# Nanobody design against a flagellar FlbD family protein

The starting design was a nanobody (VHH) that sat against strands and neighboring loops of its target, a flagellar FlbD family protein from Eubacteriales. All structures here were modeled, so every effect on binding is a prediction rather than a measurement.

Target sequence: MIQLTGMDNKVFIINAEMIERLESMPETLITLINGKRVLVQEGIDVVRCRIIDYRRAVNGVRRRYCAPAR

Starting nanobody: QVQLQESGGGLVQAGGSLRLSCAASGSTDSIYLMGWYRQAPGKEREFVATISRRGSTYYADSVKGRFTISRDNAKNTVYLQMNSLKPEDTAVYYCAVLSAFWDFSASSVRYWGQGTQVTVSS

Structure prediction before any mutation:
């Protein structure tokens, strides 16, 4: 699960394994495998890094790959 | 609640242009995606175009290159510039506010306008 921020400023958590595609627009567009889309405030690199850190945590890796955004 | 008011529909000859407007009022702070759907007689409502608060645009393949969606966030208003109109574009055009998680189907729409008729004669 990864936490993201919608363009309405609402925080939500999604199953990272549902993510099919990321695209950079003015916003980051997430396309889910169920066909739904959502725009998020986090940059595409931030979203990618949160997905990687999720996968590392699931596999028992404790150290974060990506630094928190400042 | 959100109220949507369309304007700008009418009759136009094929090849012509129209510009639709839709003003949103009410609880507009939560509006992120606004757009347009259309319904021809005997058919289901279909997606035309949508635009995000920050200006990301999405178009149905049938209108790409001919229609342009834009918005004025200060007025909570979206516009649809329709160029090179074809008789197949004849429909009632509905302003819409979409859900945060959407798939372009009409089921993703949270609020509908009343609709404005666009008729394109050959």
């Amino acid at each position: 699960m990864i936490q993201l921020t919608g363009m309405d400023n609402k925080v939500f958590i999604i199953n990272a394994e549902m993510i099919e595609r990321l695209e950079s627009m003015p916003e980051t567009l997430i396309t889910l495998i169920n066909g739904k889309r959502v725009l998020v405030q986090e940059g595409i690199d931030v979203v990618r890094c949160r997905i990687i850190d999720y996968r590392r945590a699931v596999n028992g890796v404790r150290r974060r790959y990506c630094a928190p955004a400042r | 609640q959100v109220q949507l008011q369309e304007s700008g529909g009418g009759l136009v000859q094929a090849g012509g242009s129209l510009r639709l407007s839709c003003a949103a009022s009410g609880s507009t702070d939560s509006i992120y995606l606004m757009g347009w759907y259309r319904q021809a007689p005997g058919k289901e409502r279909e997606f035309v175009a949508t635009i995000s608060r920050r200006g990301s645009t999405y178009y149905a393949d049938s209108v790409k290159g001919r229609f342009t969606i834009s918005r004025d966030n200060a007025k909570n208003t979206v516009y649809l510039q329709m160029n090179s109109l074809k008789p197949e574009d004849t429909a009632v055009y509905y302003c819409a506010v979409l859900s945060a998680f959407w798939d372009f189907s009409a089921s993703s729409v949270r609020y509908w306008g009343q609709g404005t008729q666009v008729t394109v004669s050959s």

Numbering runs sequentially along each chain and follows no antibody scheme. In the binder's CDR3, F101 lay in a hydrophobic patch formed by target F12, I14, L32 and V38. Binder W102 made a backbone-to-backbone hydrogen bond with target R37, binder D103 formed a salt bridge with target K36, and binder F104 rested on target R37.

In CDR2, binder S52 and S56 hydrogen-bonded to target E27, and binder Y58 covered target M25 and L29. Binder R54 lay against target M7 and E27, and Y32 in CDR1 also reached that methionine.

1. W102→F in CDR3 lowered computed binding. The tryptophan had touched target L29, R37, V38 and L39, whereas phenylalanine kept only the contact and backbone hydrogen bond with R37. The smaller ring probably left part of this hydrophobic surface uncovered.

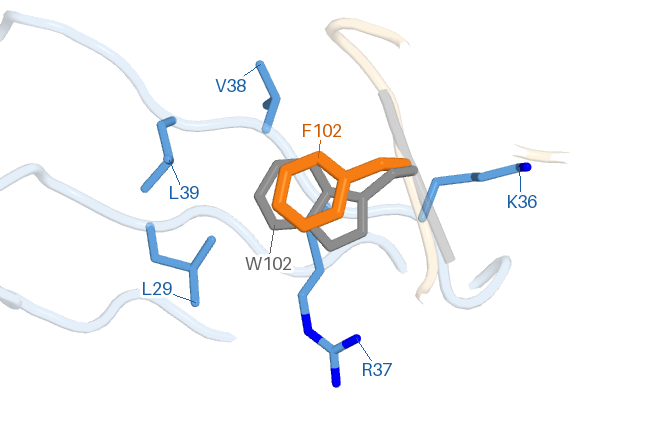
W102→F near target L29, R37, V38 and L39, with the old side chain gray, the new one orange and target residues blue. Each close-up shows one of several predicted models, with close polar atoms joined by dashes; the text counts only contacts that most of the models share.

2. With F101→L in CDR3, predicted affinity decreased sharply. The ring had nestled among target F12, I14, L32 and V38, and the mutant could not be placed reliably on the target. Leucine is also nonpolar, so the patch seemed to need more than hydrophobicity, perhaps the reach and flat face of a ring.

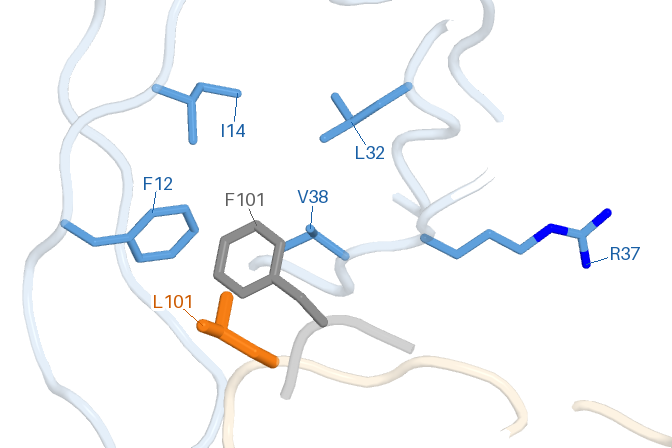
F101→L with target F12, I14, L32 and V38.

3. L33→I in CDR1 sent computed binding down. Leucine had only grazed target L39. Isoleucine made fuller contact with it, but binder Y58 lost target M25. Branching closer to the backbone may have nudged the neighboring loop, trading one contact for another.

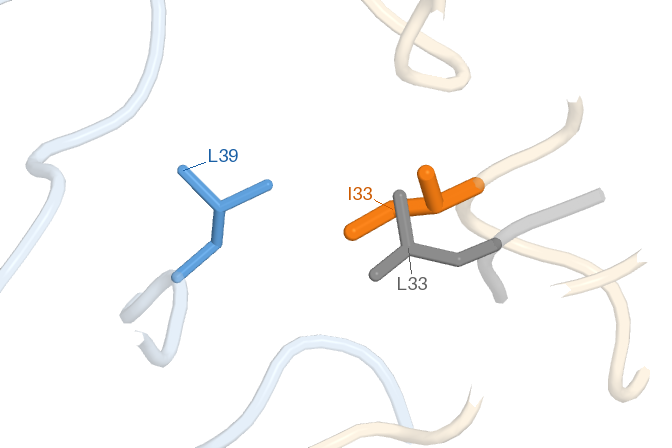
L33→I beside target L39.

4. R54→L in CDR2 left predicted affinity about the same. Arginine had lain against target M7 and E27, while leucine met target P26 and E27, and binder Y32 gained contact with that glutamate. A positive charge therefore seemed dispensable here. The mutation was not carried forward.

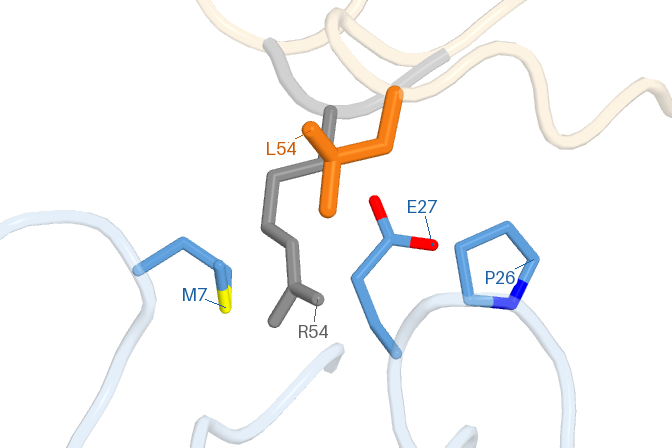
R54→L with target M7, P26 and E27.

5. After F104→E in CDR3, computed binding held roughly steady. Glutamate scarcely reached target R37, on which the ring had rested. Binder Y58 gained contact and a hydrogen bond with that arginine while losing target M25. These shifts may have offset one another, and the mutation was not kept.

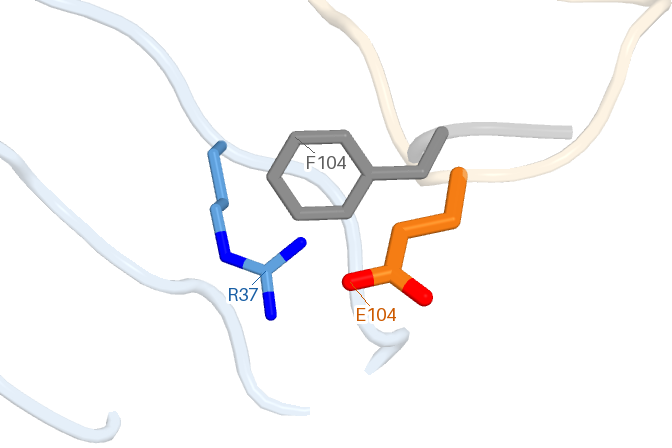
F104→E beside target R37.

6. D29→S in CDR1 made no appreciable difference to predicted affinity. Neither side chain held a lasting contact with the target, which probably explains why removing the charge mattered so little. The starting design remained the best design so far.

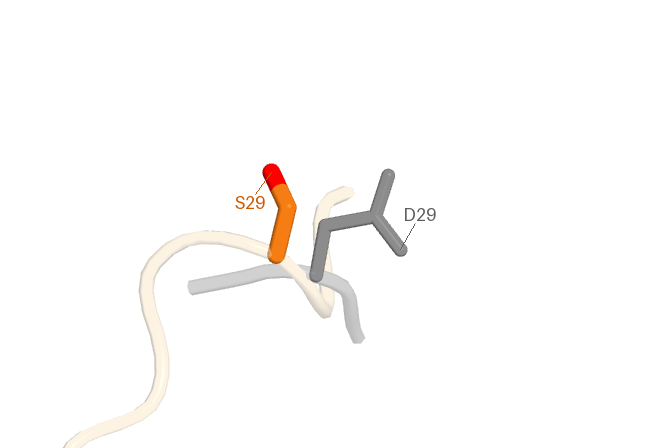
D29→S, with no target residue near enough to be drawn.

7. S52→Y in CDR2 caused a large drop in computed binding. Serine had hydrogen-bonded to target E27, and the mutant had no dependable binding position. Tyrosine also carries a hydroxyl, but at the end of a bulky ring that probably could not fit so close to the target loop.

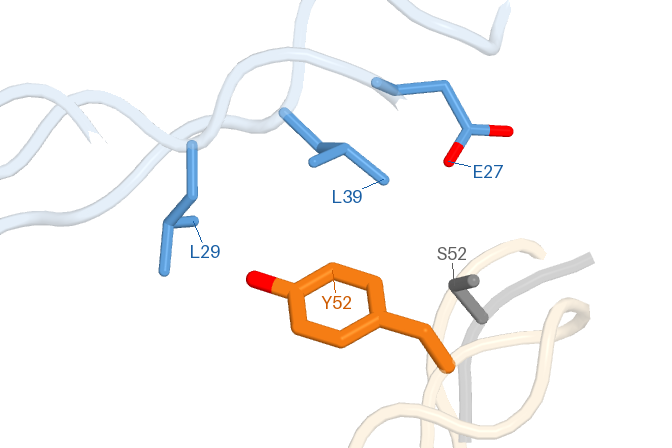
S52→Y with target E27, L29 and L39.

8. When F101→L and W102→F were combined, predicted affinity decreased. Binder L101 touched target K36 instead of the hydrophobic patch, and binder F102 retained only its contact and backbone hydrogen bond with target R37. Reduced hydrophobic coverage was a plausible cause, though the contacts did not explain why the pair fared less badly than F101→L alone.

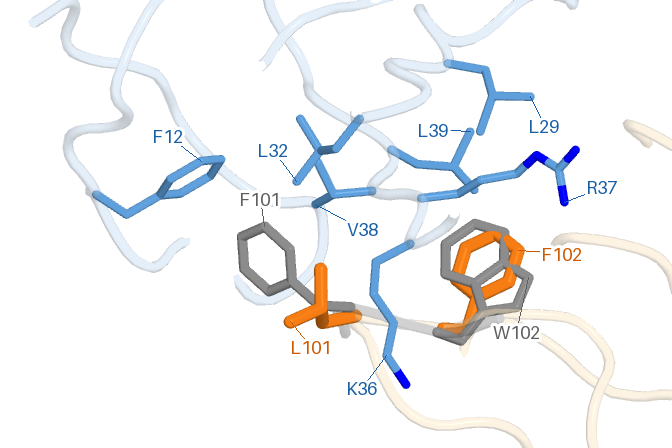
F101→L and W102→F with target F12, L29, L32, K36, R37, V38 and L39.

9. F101→K drove computed binding far down, and the modeling gave no trustworthy placement for the mutant. Lysine replaced a rigid ring with a flexible, charged chain. Burying that charge among target F12, I14, L32 and V38 would probably have been costly.

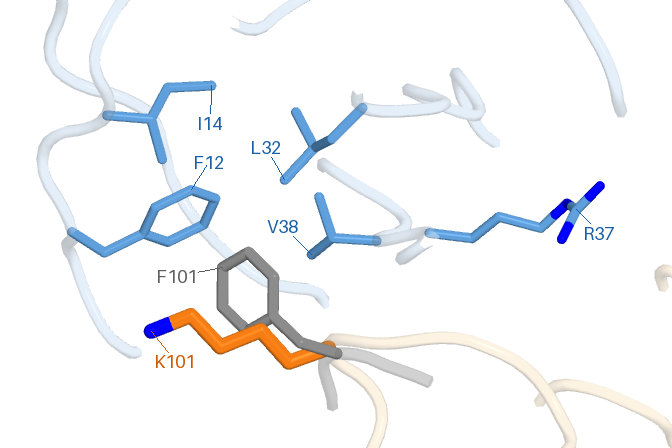
F101→K laid onto the earlier design's pose, with target F12, I14, L32 and V38.

10. R54→E in CDR2 together with D103→K in CDR3 greatly decreased predicted affinity. How the mutant sat was uncertain. In the earlier arrangement, binder E54 would have faced the like charge of target E27, and binder K103 would have faced target K36, formerly a salt-bridge partner. Either repulsion could have contributed, but neither reversal was tried alone.

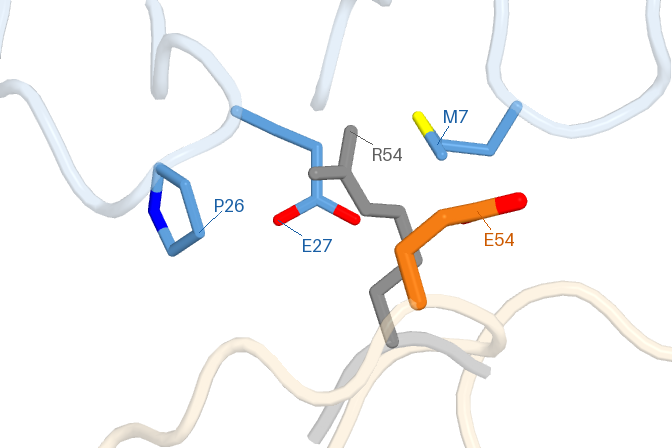
R54→E with target M7, P26 and E27.

11. Y58→F in CDR2 together with W102→F in CDR3 raised computed binding, and this mutant became the best design so far. Binder F58 still covered target M25 and L29, while binder F102 kept only its contact and backbone hydrogen bond with target R37. Since W102→F alone had been unfavorable, removing the hydroxyl at position 58 made the difference, at least alongside F102. A wholly nonpolar ring may suit methionine and leucine better, although its contact partners did not change.

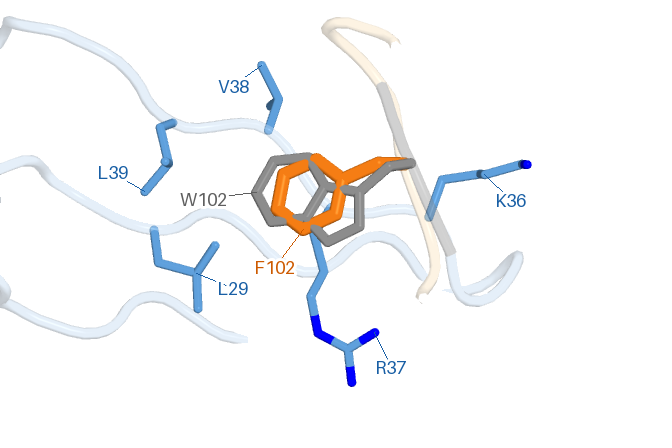
W102→F with target L29, R37, V38 and L39.

12. With A100→L in CDR3, predicted affinity increased. Alanine had only brushed target R37 and V38, whereas leucine reached target D8. Binder Y32 left that aspartate and gained contact and a hydrogen bond with target E27. Binder L33 lost target L39, and binder R54 lost target P26. The longer side chain may have filled a gap and settled the binder differently against the target loops. The mutation joined Y58→F and W102→F in the best design so far.

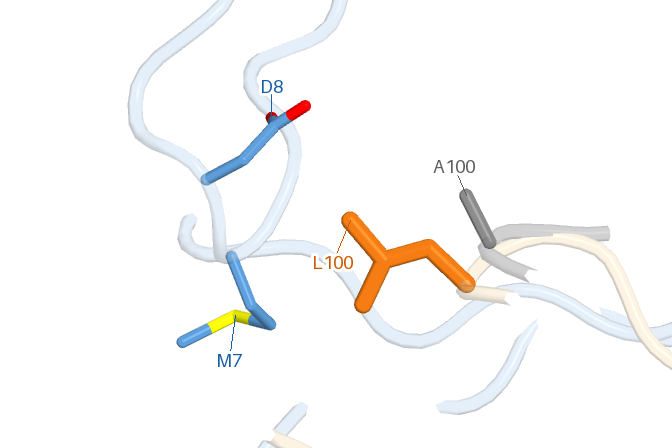
A100→L with target M7 and D8.

13. F58→Y paired with F101→Y brought computed binding down steeply. Binder position 58 still touched target M25 and L29. Binder Y101, however, left target F12 and V38 to hydrogen-bond with N34 and lean on K36, while binder Y32 and L33 picked up target L39. The hydroxyl may have drawn ring 101 out of its hydrophobic patch, but the reversion at 58 could also have contributed.

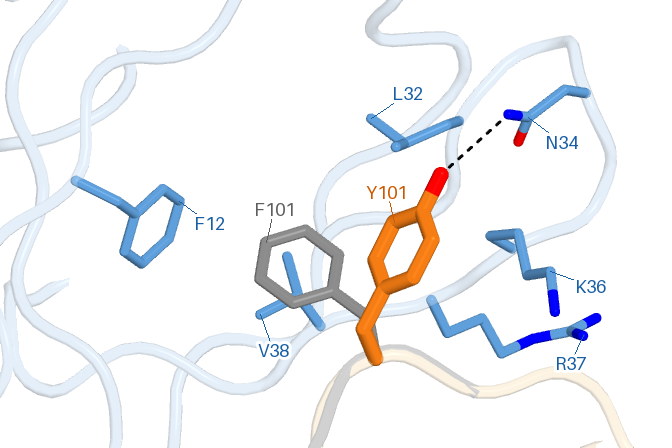
F101→Y with target F12, N34, K36 and V38.

14. L100→T and S108→N, both in CDR3, decreased predicted affinity. Threonine gave up target D8 and made a backbone-to-backbone hydrogen bond with target L39. Asparagine hydrogen-bonded to target K36, which serine had hardly reached. Binder F101 exchanged target F12 for L32, and binder L33 and R54 regained target L39 and P26, respectively. The new hydrogen bonds apparently did not repay what was lost, though the two mutations' effects could not be separated.

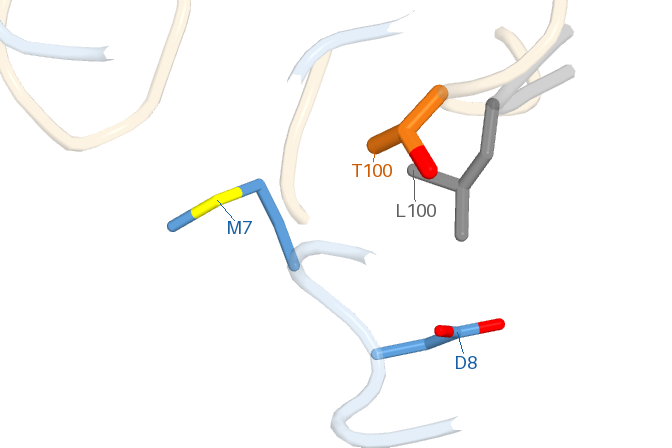
L100→T with target M7 and D8.

15. After R54→H and T57→D in CDR2, computed binding fell a long way. Histidine lost target M7 but stayed against target E27 and hydrogen-bonded to it. Binder position 57 only skimmed target M25 before and after, and binder L33 regained target L39. These modest changes did not account for so large a loss. Added negative charge in a loop that faces target E27 was one possible cause, but neither mutation was isolated.

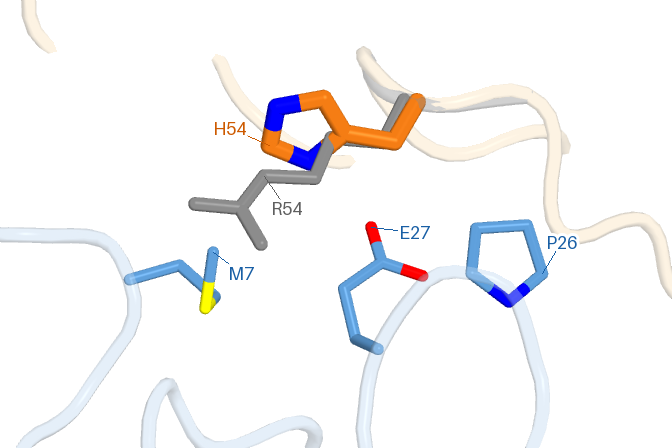
R54→H with target M7, P26 and E27.

16. F102→Y reduced predicted affinity. Tyrosine preserved the contact and backbone hydrogen bond with target R37, and binder Y32 and L33 gained target L39, so no lost contact explained the result. The hydroxyl may have been poorly accommodated near the target's nonpolar side chains.

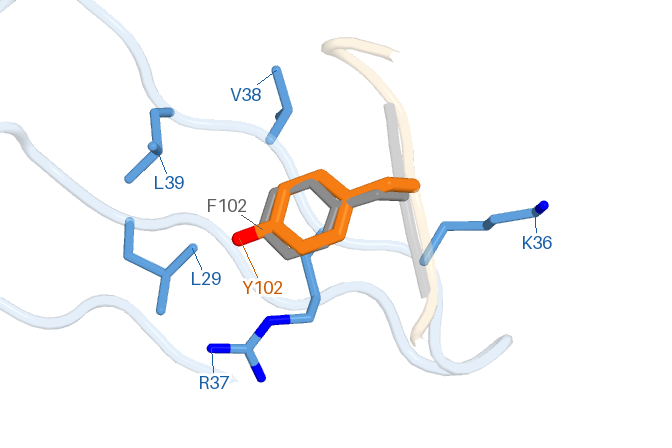
F102→Y with target L29, R37, V38 and L39.

17. F101→H left computed binding essentially unchanged. Histidine sat against target F12 and V38 just as phenylalanine had. Given the results with leucine and lysine, this suggested that a compact, flat ring mattered more than hydrophobicity alone. The mutation was not kept.

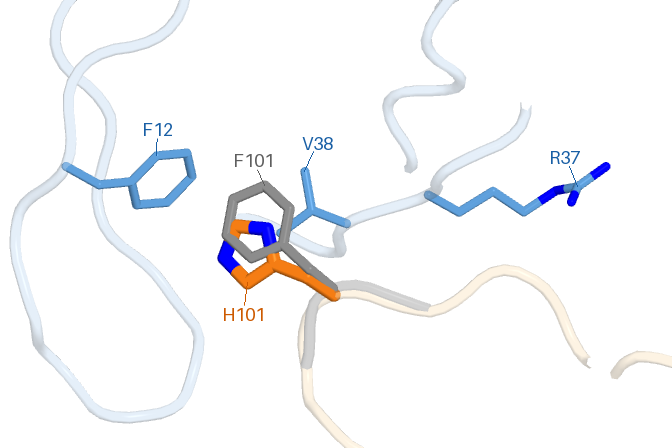
F101→H with target F12, R37 and V38.

The best design overall was mutant 12, carrying Y58→F, A100→L and W102→F. Its predicted affinity was far higher than that of the starting design, and its interface was modeled with moderate confidence.

Final nanobody: QVQLQESGGGLVQAGGSLRLSCAASGSTDSIYLMGWYRQAPGKEREFVATISRRGSTFYADSVKGRFTISRDNAKNTVYLQMNSLKPEDTAVYYCAVLSLFFDFSASSVRYWGQGTQVTVSS

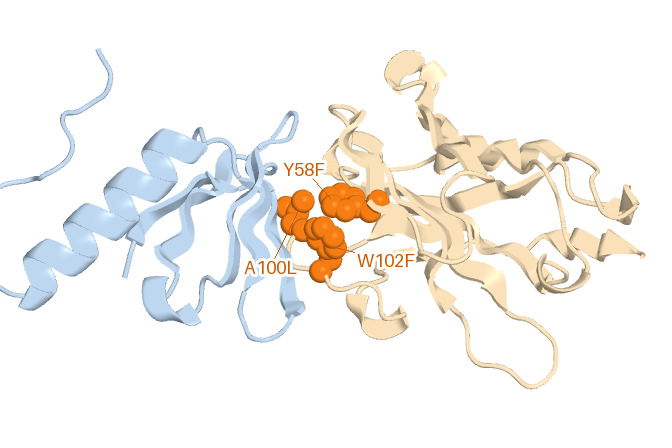
The whole final complex, with the target pale blue, the binder pale orange and the side chains that differ from the start as orange spheres.

Along the target's strands, the predictions favored a compact aromatic ring at binder position 101, phenylalanine or histidine, against target F12 and V38. Next to it, the favored design had binder F102 hydrogen-bonded through its backbone to target R37, and binder D103 paired with target K36. Phenylalanine at 102 was favorable only together with binder F58, over target M25 and L29, and tryptophan was never tried in that combination.

At the target's loops, the predictions favored leucine at binder position 100, reaching target D8, and a small hydrogen-bonding side chain at 52, which joined binder Y32 and S56 around target E27. Binder positions 29, 54 and 104 had some latitude, accepting serine, leucine and glutamate, respectively, in the starting design.

The predictions disfavored leucine or lysine at binder position 101, tyrosine at 52 or 102, and isoleucine at 33. They also went against the paired charge reversals at 54 and 103, tyrosines at both 58 and 101, R54→H with T57→D, and L100→T with S108→N. Several of these mutants gained hydrogen bonds while computed binding went down, so side-chain fit appeared to be a better guide on this surface than added polar contacts.